# An antibody Fv against a Kibdelosporangium DUF4177 protein

Our starting design was an antibody Fv that laid its CDR-H3 loop along a strand of the target, a DUF4177 domain-containing protein from Kibdelosporangium.

Target sequence: MTGYEFGMVTWSISRDKGTVNLAGTAERLCRGGVSDIVEVLTGLGHEGWDVAACTTGRDYLIWTMRRQL

Starting design: VH: EVQLQQPGPVLVKPGASVRMSCKASGYTSTDYLMNWVKQSHGKSLEWIGIIKFGNGKTKYNQKFKGKATLTVDTSSSTAYMELNSLTSEDSAVYYCTRTDEIYIIGEEEVYWGQGTSVTVSS VL: DVVLTQTPLSLPVNIGDQASISCKSTKSLSFLNVGSLLDWYLQKPGQSPQLLIYLASIRASGVPDRFSGSGSGTDFTLKISRVEAEDLGVYYCFQDYIPYTFGSGTKLEIK

The predicted pose of the binder on its target:
């Protein structure tokens, strides 16, 4: 039986800061802007993570990440 | 062990330019950020700008746009800062400092060079 | 730009005293659930700054436990429980939002 694991990428463009929270890993803090978000998401894609949803709130962009087990 | 090496003191004339180096040793990773910081006599520290070592992408403090130019040479693990049109107000100690682009909370590492003293005199 | 105001500007002490340094920010430094993006540095005479505390309260590697940081949002404190001769120098707070800024500094010196 195969399920999914989930994570979140949260980023404030105005503050040049983001976080990466993936199932089973320690939280990471990121410094950077738009091109760095692209690099982070692309890197996660190479590790098998897909974007399940993207939303926004106030000053943040939020990606729900998933990976099939 | 990561170390940042900067050149010793320099004396320059007003109107000239100076380019100083910051050589990183100890690791070959390219996902570090290099910042430059100015410390004038009797003043606090001022952030000049940041450069991403792997791709040379920069962001500057608005105060230093047009004054400072940041570059990197990844083959020699060296960051550079050029200051142009020097005046006595540019006399200061200039530090390079290396921070992580991405880090696990609780495991941040920050490294500083010893600083380069620049004296602008006629 | 975020302005960091430190008090006092000069802090004379005897060896073995407790010391307390305040840093106040014009904007909140809180970031999500991570904490506050406020660091403390010490610059000893003739040396470059060295990181003491990051995220307001986390001691950097090799920093003695007599150093502690506290506070959140806009108000922060660095405490030294027992000052030693090697602790003398200028203390700076630093905020980690672009454009980065430093506090004005607090000189810890012998009475």
């Amino acid at each position: 039986m195969t399920g999914y694991e989930f994570g979140m990428v949260t980023w404030s463009i105005s503050r040049d800061k983001g976080t990466v929270n993936l199932a089973g890993t320690a939280e990471r803090l990121c410094r950077g802007g738009v091109s760095d978000i692209v690099e982070v998401l692309t890197g996660l894609g190479h590790e098998g993570w897909d974007v399940a949803a993207c939303t926004t709130g106030r000053d943040y962009l939020i990606w729900t990440m998933r990976r099939q087990l | 062990e990561v170390q940042l090496q900067q050149p010793g003191p320099v004396l320059v004339k007003p109107g000239a330019s100076v380019r100083m180096s910051c050589k990183a040793s100890g690791y070959t990773s390219t996902d570090y950020l290099m910042n430059w910081v100015k410390q004038s006599h009797g003043k606090s520290l001022e952030w000049i700008g940041i450069i991403k070592f792997g791709n040379g992408k920069t962001k500057y403090n608005q105060k230093f746009k047009g004054k400072a130019t940041l570059t990197v040479d990844t083959s020699s693990s060296t960051a550079y800062m050029e200051l142009n049109s020097l005046t006595s107000e540019d006399s200061a100690v200039y530090y390079c400092t290396r921070t992580d682009e991405i880090y696990i909370i609780g495991e941040e590492e920050v490294y500083w060079g010893q600083g380069t003293s620049v004296t602008v005199s006629s | 730009d975020v302005v960091l105001t430190q008090t006092p500007l000069s802090l004379p002490v005897n060896i073995g005293d407790q010391a307390s340094i305040s840093c106040k920010s014009t904007k909140s430094l809180s970031f999500l659930n991570v904490g506050s993006l406020l660091d403390w540095y010490l610059q000893k005479p003739g040396q470059s700054p060295q990181l003491l505390i990051y995220l307001a309260s986390i001691r950097a590697s090799g920093v003695p436990d007599r150093f502690s940081g506290s506070g959140s949002g806009t108000d922060f404190t660095l405490k030294i429980s027992r000052v030693e001769a090697e602790d003398l120098g200028v203390y700076y707070c630093f905020q980690d939002y672009i454009p980065y800024t430093f506090g004005s500094g607090t000189k810890l010196e012998i009475k």

H: and L: mark the binder's heavy and light chains, each numbered sequentially, and residues without a prefix belong to the target. All structures and effects on binding were computed by a predictive model, not measured.

H:Glu101, H:Tyr103 and H:Ile105 paired backbone to backbone with the target's Arg31, Leu29 and Glu27. Nearby, H:Lys52 formed salt bridges with Asp36 and Glu39 on a helix. CDR-L1 rested against the strands around Thr19, while L:Asp96 bridged Lys17 and Arg31.

Each variant was compared with its parent, the best design so far, and its mutations were carried forward only if it came out ahead.

## 1. L:Val34Thr

With L:Val34Thr, predicted affinity was about the same. This CDR-L1 valine had leaned on Leu29, whereas threonine lay against Glu27 and hydrogen-bonded to it. A polar contact seemingly made up for a hydrophobic one.

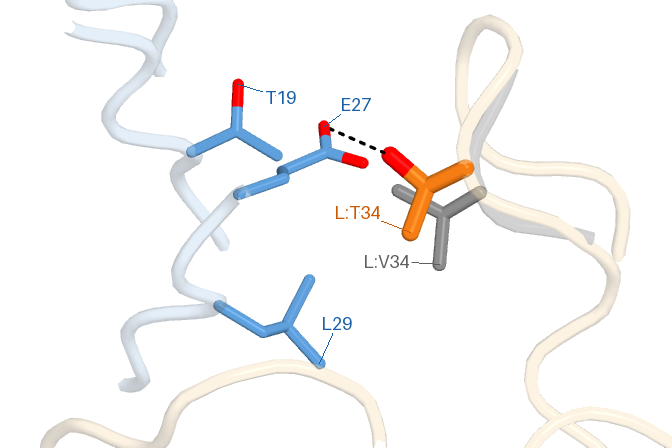
L:Val34Thr is shown with the old side chain gray, the new one orange, and target Thr19, Glu27 and Leu29 blue. Dashes in these pictures mark polar contacts in a single prediction; the text goes by what most predictions agree on, which may be fewer bonds.

## 2. H:Tyr103Ala/L:Leu37Phe/L:Asp96Thr/L:Tyr100Phe

This combination underperformed badly in silico. In the parent, H:Tyr103 covered Leu29, L:Leu37 met Lys17, and L:Tyr100 only grazed the target. The variant could not be placed reliably, so its contacts were unknown. Removing the charge that L:Asp96 offered Lys17 and Arg31 was one plausible cause.

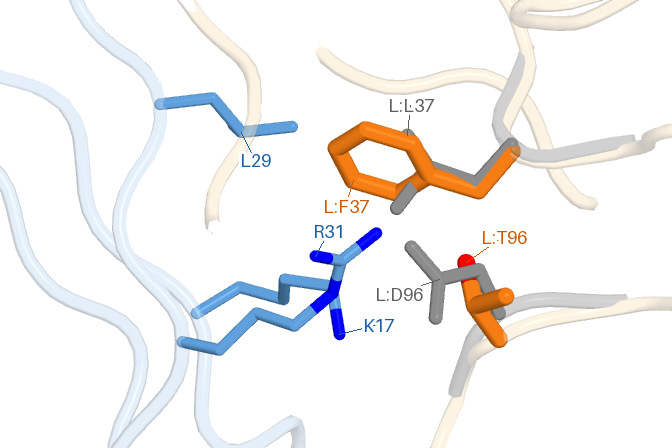
L:Asp96Thr and L:Leu37Phe are overlaid on the parent's pose beside Lys17, Leu29 and Arg31.

## 3. H:Glu101Phe

H:Glu101Phe gave stronger predicted binding and became the parent. The CDR-H3 glutamate had held its negative charge close to Asp36 and Glu39. Phenylalanine kept the backbone pairing with Arg31 and settled against Arg31, Asp36 and Val40. The gain probably came from trading repulsion for packing, although H:Asp31 now sat near the like-charged Glu39.

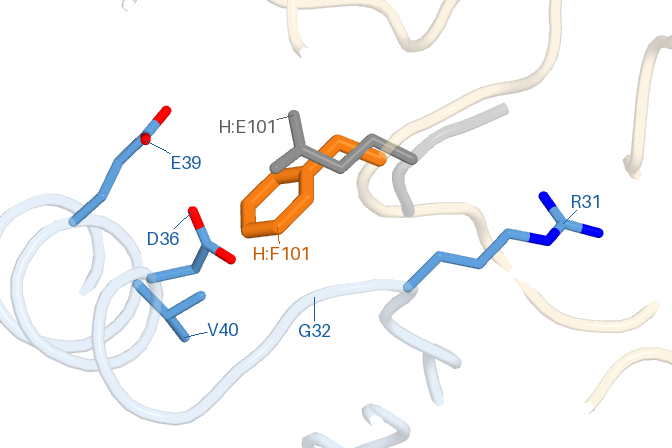
H:Glu101Phe appears among Arg31, Asp36, Glu39 and Val40.

## 4. H:Tyr103Leu

H:Tyr103Leu performed on a par with the parent in silico. Leucine preserved both the backbone bond and the packing with Leu29, but gave up tyrosine's contact with Arg31. An aliphatic side chain apparently sufficed here.

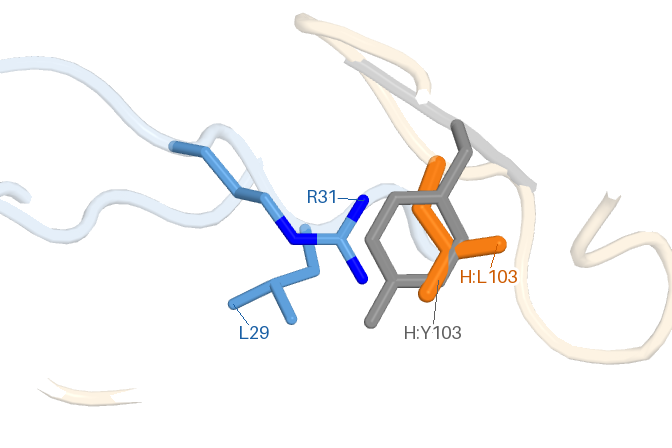
H:Tyr103Leu is drawn with Leu29 and Arg31.

## 5. H:Tyr103Lys/H:Ile105Leu/L:Ser30Thr/L:Tyr100Trp

Predicted affinity was lower for this set. The strand pairing survived, but H:Lys103 brought a positive charge near Arg31, which lost its salt bridge to H:Glu108. H:Leu105 no longer reached Leu29, L:Thr30 gained a backbone hydrogen bond with Arg15, and L:Trp100 remained peripheral. Repulsion at Arg31 was a reasonable suspect, though never tested alone.

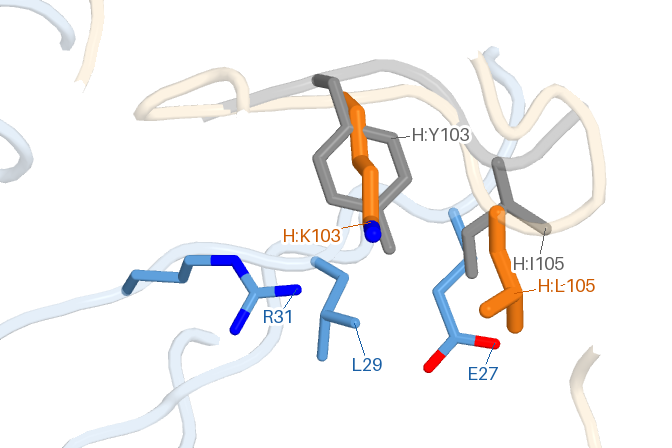
H:Tyr103Lys and H:Ile105Leu are seen alongside Glu27, Leu29 and Arg31.

## 6. H:Phe101Val/H:Ile102Tyr/H:Ile104Tyr/L:Asp96Glu

Here predicted binding was far weaker, and no trustworthy pose emerged. The mutations shrank the side chain facing Val40, enlarged both residues touching Arg28, and lengthened the acid serving Lys17 and Arg31. Any of these could have spoiled the fit.

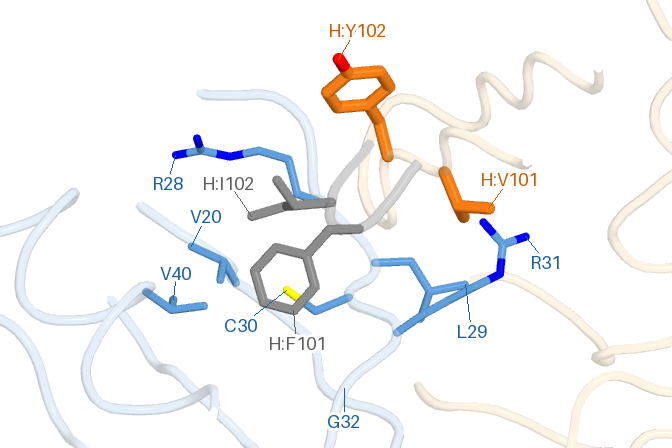
H:Phe101Val and H:Ile102Tyr are superimposed on the parent's pose near Arg28, Cys30, Arg31 and Val40.

## 7. L:Tyr97Phe

L:Tyr97Phe outperformed the parent in silico and was carried forward. The CDR-L3 ring still lay against Arg15 and Lys17, while tyrosine's hydrogen bond to Arg15 disappeared. That bond seemed dispensable, but the contacts did not explain the improvement.

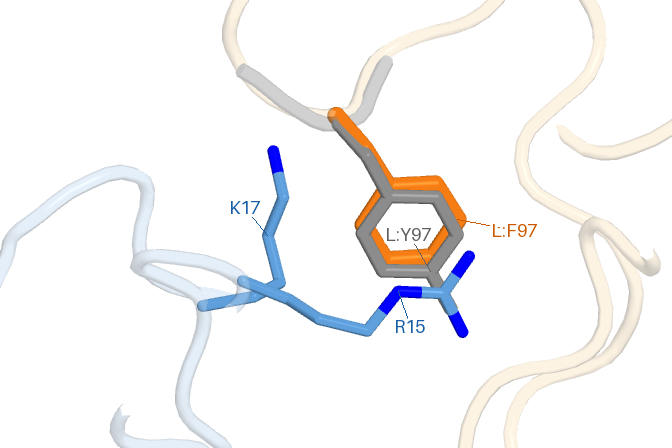
L:Tyr97Phe is shown beside Arg15 and Lys17.

## 8. H:Thr99Val

H:Thr99Val left predicted binding essentially unchanged. Both of these similarly shaped side chains touched Arg31 from the start of CDR-H3, suggesting that the hydroxyl contributed little.

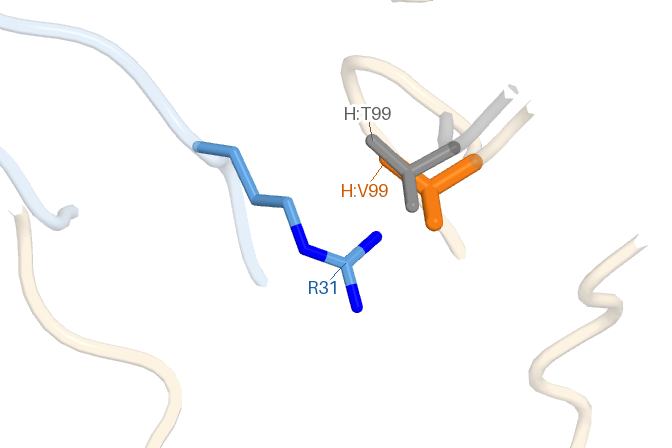
H:Thr99Val appears next to Arg31.

## 9. H:Leu33Phe

Predicted affinity held steady with H:Leu33Phe. The CDR-H1 ring rested on Arg31 as leucine had, while H:Phe101 exchanged its packing against Cys30 and Arg31 for Glu39. The extra bulk appeared merely to redistribute contacts.

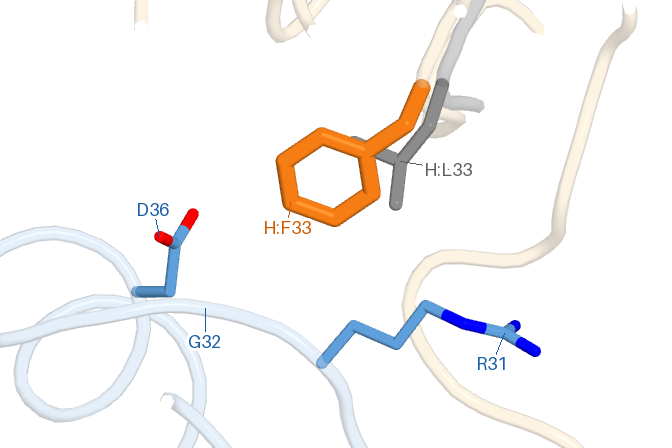
H:Leu33Phe is drawn with Arg31, Gly32 and Asp36.

## 10. H:Asp31Asn

H:Asp31Asn roughly matched the parent in silico. A CDR-H1 acid near Glu39 became an amide that hydrogen-bonded to it. We might have expected that to help, and the contacts did not reveal why it made no difference.

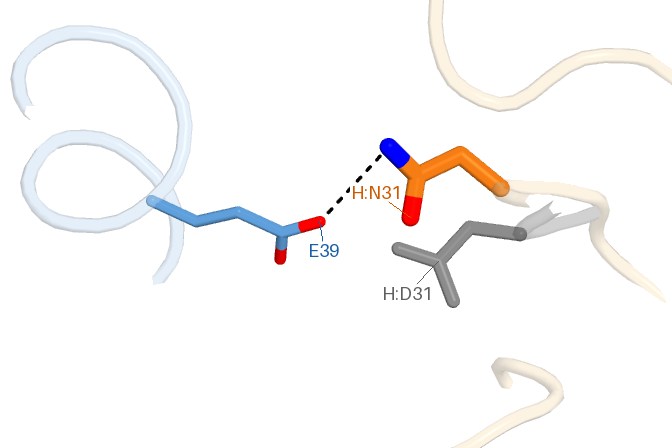
H:Asp31Asn is seen with Glu39.

## 11. H:Lys57Arg/H:Ile105Arg/L:Ser30Glu/L:Phe97Asp

Together, these mutations weakened predicted binding. Salt bridges formed from H:Arg57 to Asp36 and from L:Asp97 to Arg15, and L:Glu30 retained a backbone bond with Arg15. However, H:Arg105 kept only its backbone pairing, losing isoleucine's packing against Glu27 and Leu29, and L:Asp97 lacked the ring's contact with Lys17. The new charge pairs may not have repaid the lost packing.

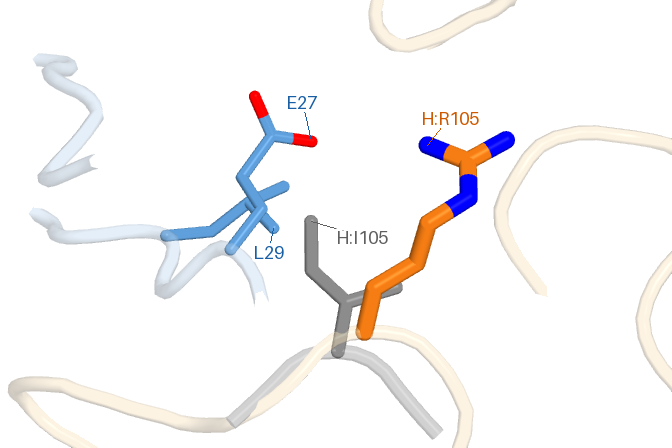
H:Ile105Arg is shown near Glu27 and Leu29.

## 12. H:Ile104Thr

With H:Ile104Thr, predicted affinity hardly moved. Isoleucine had pressed against Arg28, whereas the smaller threonine only skimmed Ala26, Glu27 and Arg28. That side-chain contact probably carried little weight.

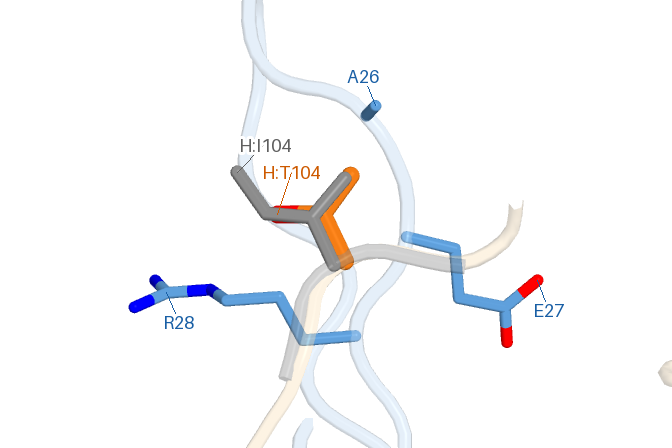
H:Ile104Thr appears beside Ala26, Glu27 and Arg28.

## 13. H:Asp100Asn

H:Asp100Asn made no appreciable difference to predicted binding. The backbone hydrogen bond with Arg31 persisted, so this CDR-H3 position apparently needed no negative charge, even beside an arginine.

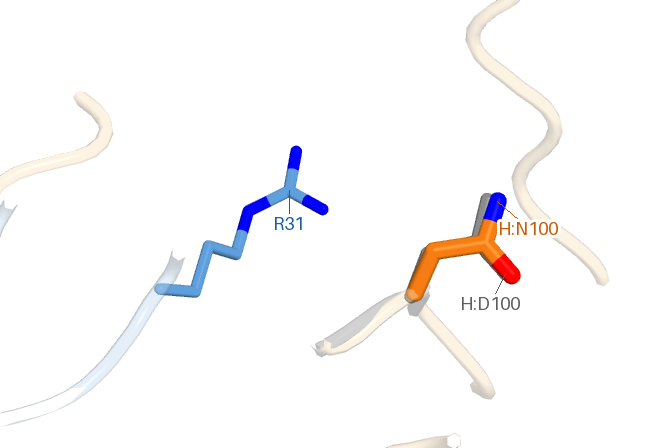
H:Asp100Asn is drawn next to Arg31.

## 14. H:Ile104Glu/L:Leu37Tyr/L:Phe97Leu/L:Ile98Val

This variant underperformed in silico. H:Glu104 kept contact with Arg28 and added Ala26, L:Tyr37 and L:Leu97 retained their predecessors' partners, and L:Val98 came to rest on Asp16. Elsewhere, L:Ser28 and L:Ser30 lost their backbone bonds with Arg15, and H:Phe101 left Cys30. Those indirect losses may have mattered, but no single mutation could be blamed.

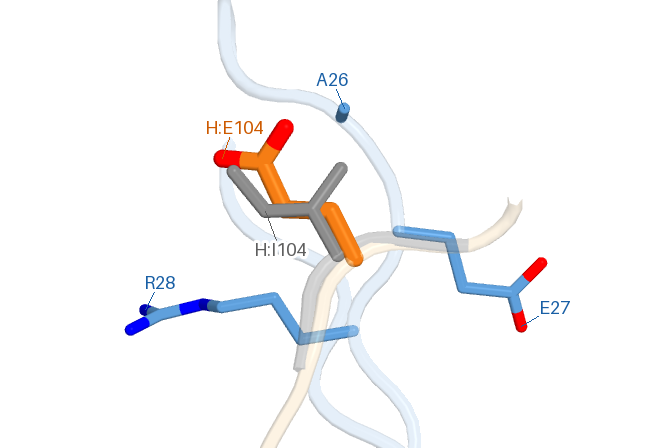
H:Ile104Glu is seen with Ala26, Glu27 and Arg28.

## 15. H:Ile102Met

Predicted binding was similar with H:Ile102Met. Methionine held on to Arg28 and Cys30 and reached farther, to Val20 and Val40. Perhaps the cost of ordering a flexible side chain offset the added packing.

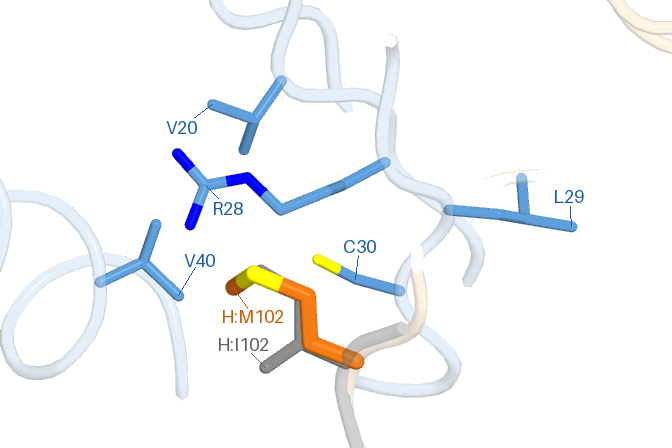
H:Ile102Met appears among Val20, Arg28, Cys30 and Val40.

## 16. H:Gly54Lys/H:Thr99Val/H:Asp100Pro/L:Ile98Pro

Predicted affinity was higher, and these mutations were all kept. In CDR-H2, where glycine had made no lasting contact, H:Lys54 formed a salt bridge with Glu39. H:Val99 still touched Arg31, H:Pro100 preserved the backbone bond there, and L:Pro98 nestled against Asp16, which isoleucine had only brushed. The new charge pair and loop stiffening by proline were both plausible contributors. Only H:Thr99Val had been tried alone, and it had been neutral.

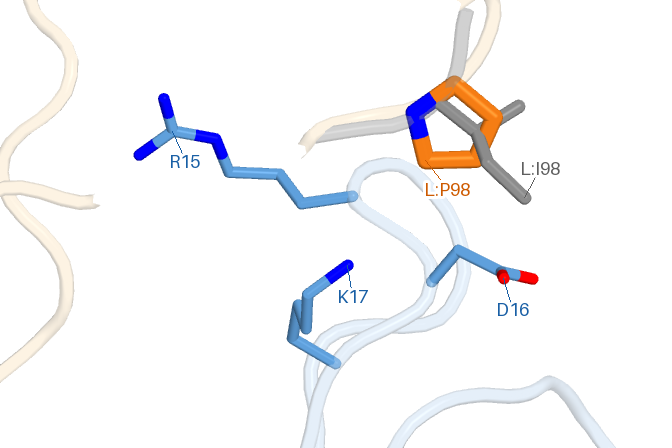
L:Ile98Pro is shown with Arg15, Asp16 and Lys17.

## The final design and what the target favored

Variant 16 was the best overall and far outperformed the starting design in silico. It carried H:Gly54Lys/H:Thr99Val/H:Asp100Pro/H:Glu101Phe/L:Tyr97Phe/L:Ile98Pro.

Final design: VH: EVQLQQPGPVLVKPGASVRMSCKASGYTSTDYLMNWVKQSHGKSLEWIGIIKFKNGKTKYNQKFKGKATLTVDTSSSTAYMELNSLTSEDSAVYYCTRVPFIYIIGEEEVYWGQGTSVTVSS VL: DVVLTQTPLSLPVNIGDQASISCKSTKSLSFLNVGSLLDWYLQKPGQSPQLLIYLASIRASGVPDRFSGSGSGTDFTLKISRVEAEDLGVYYCFQDFPPYTFGSGTKLEIK

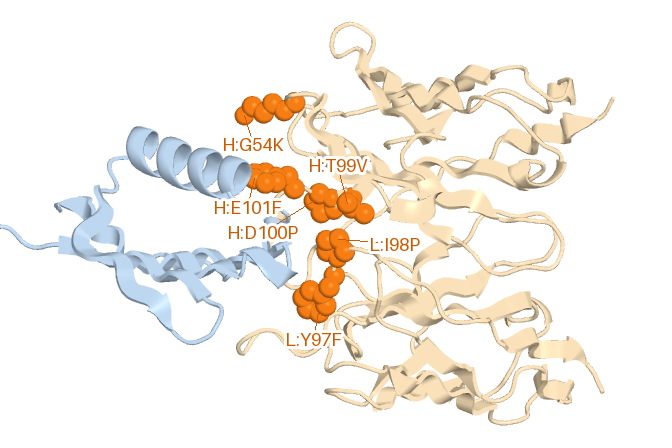
The whole final complex is shown with the target pale blue, the binder pale orange, and side chains that differ from the start as orange spheres.

So what did the predictions favor? At the center was CDR-H3 backbone pairing with Glu27, Leu29 and Arg31, supported by side chains that packed well: phenylalanine at H:101, tyrosine or leucine at H:103, and isoleucine at H:105. In the light chain, phenylalanine at L:97 suited Arg15 and Lys17, while the hydrophobic L:Phe31 and L:Leu32 covered Thr19 and Tyr60.

Complementary charges surrounded this core. H:Lys52 and H:Lys54 faced the acidic helix, H:Lys59 met Asp16, H:Glu108 paired with Arg31, and L:Asp96 with both Lys17 and Arg31. Positions H:99, H:100, H:102 and H:104 tolerated modest changes.

The clearest thing to avoid was an acid at H:101, beside Asp36 and Glu39. More tentatively, because these mutations came in groups, the predictions argued against a positive charge at H:103, replacing L:Asp96, or trading the packing at H:105 and L:97 for charged side chains.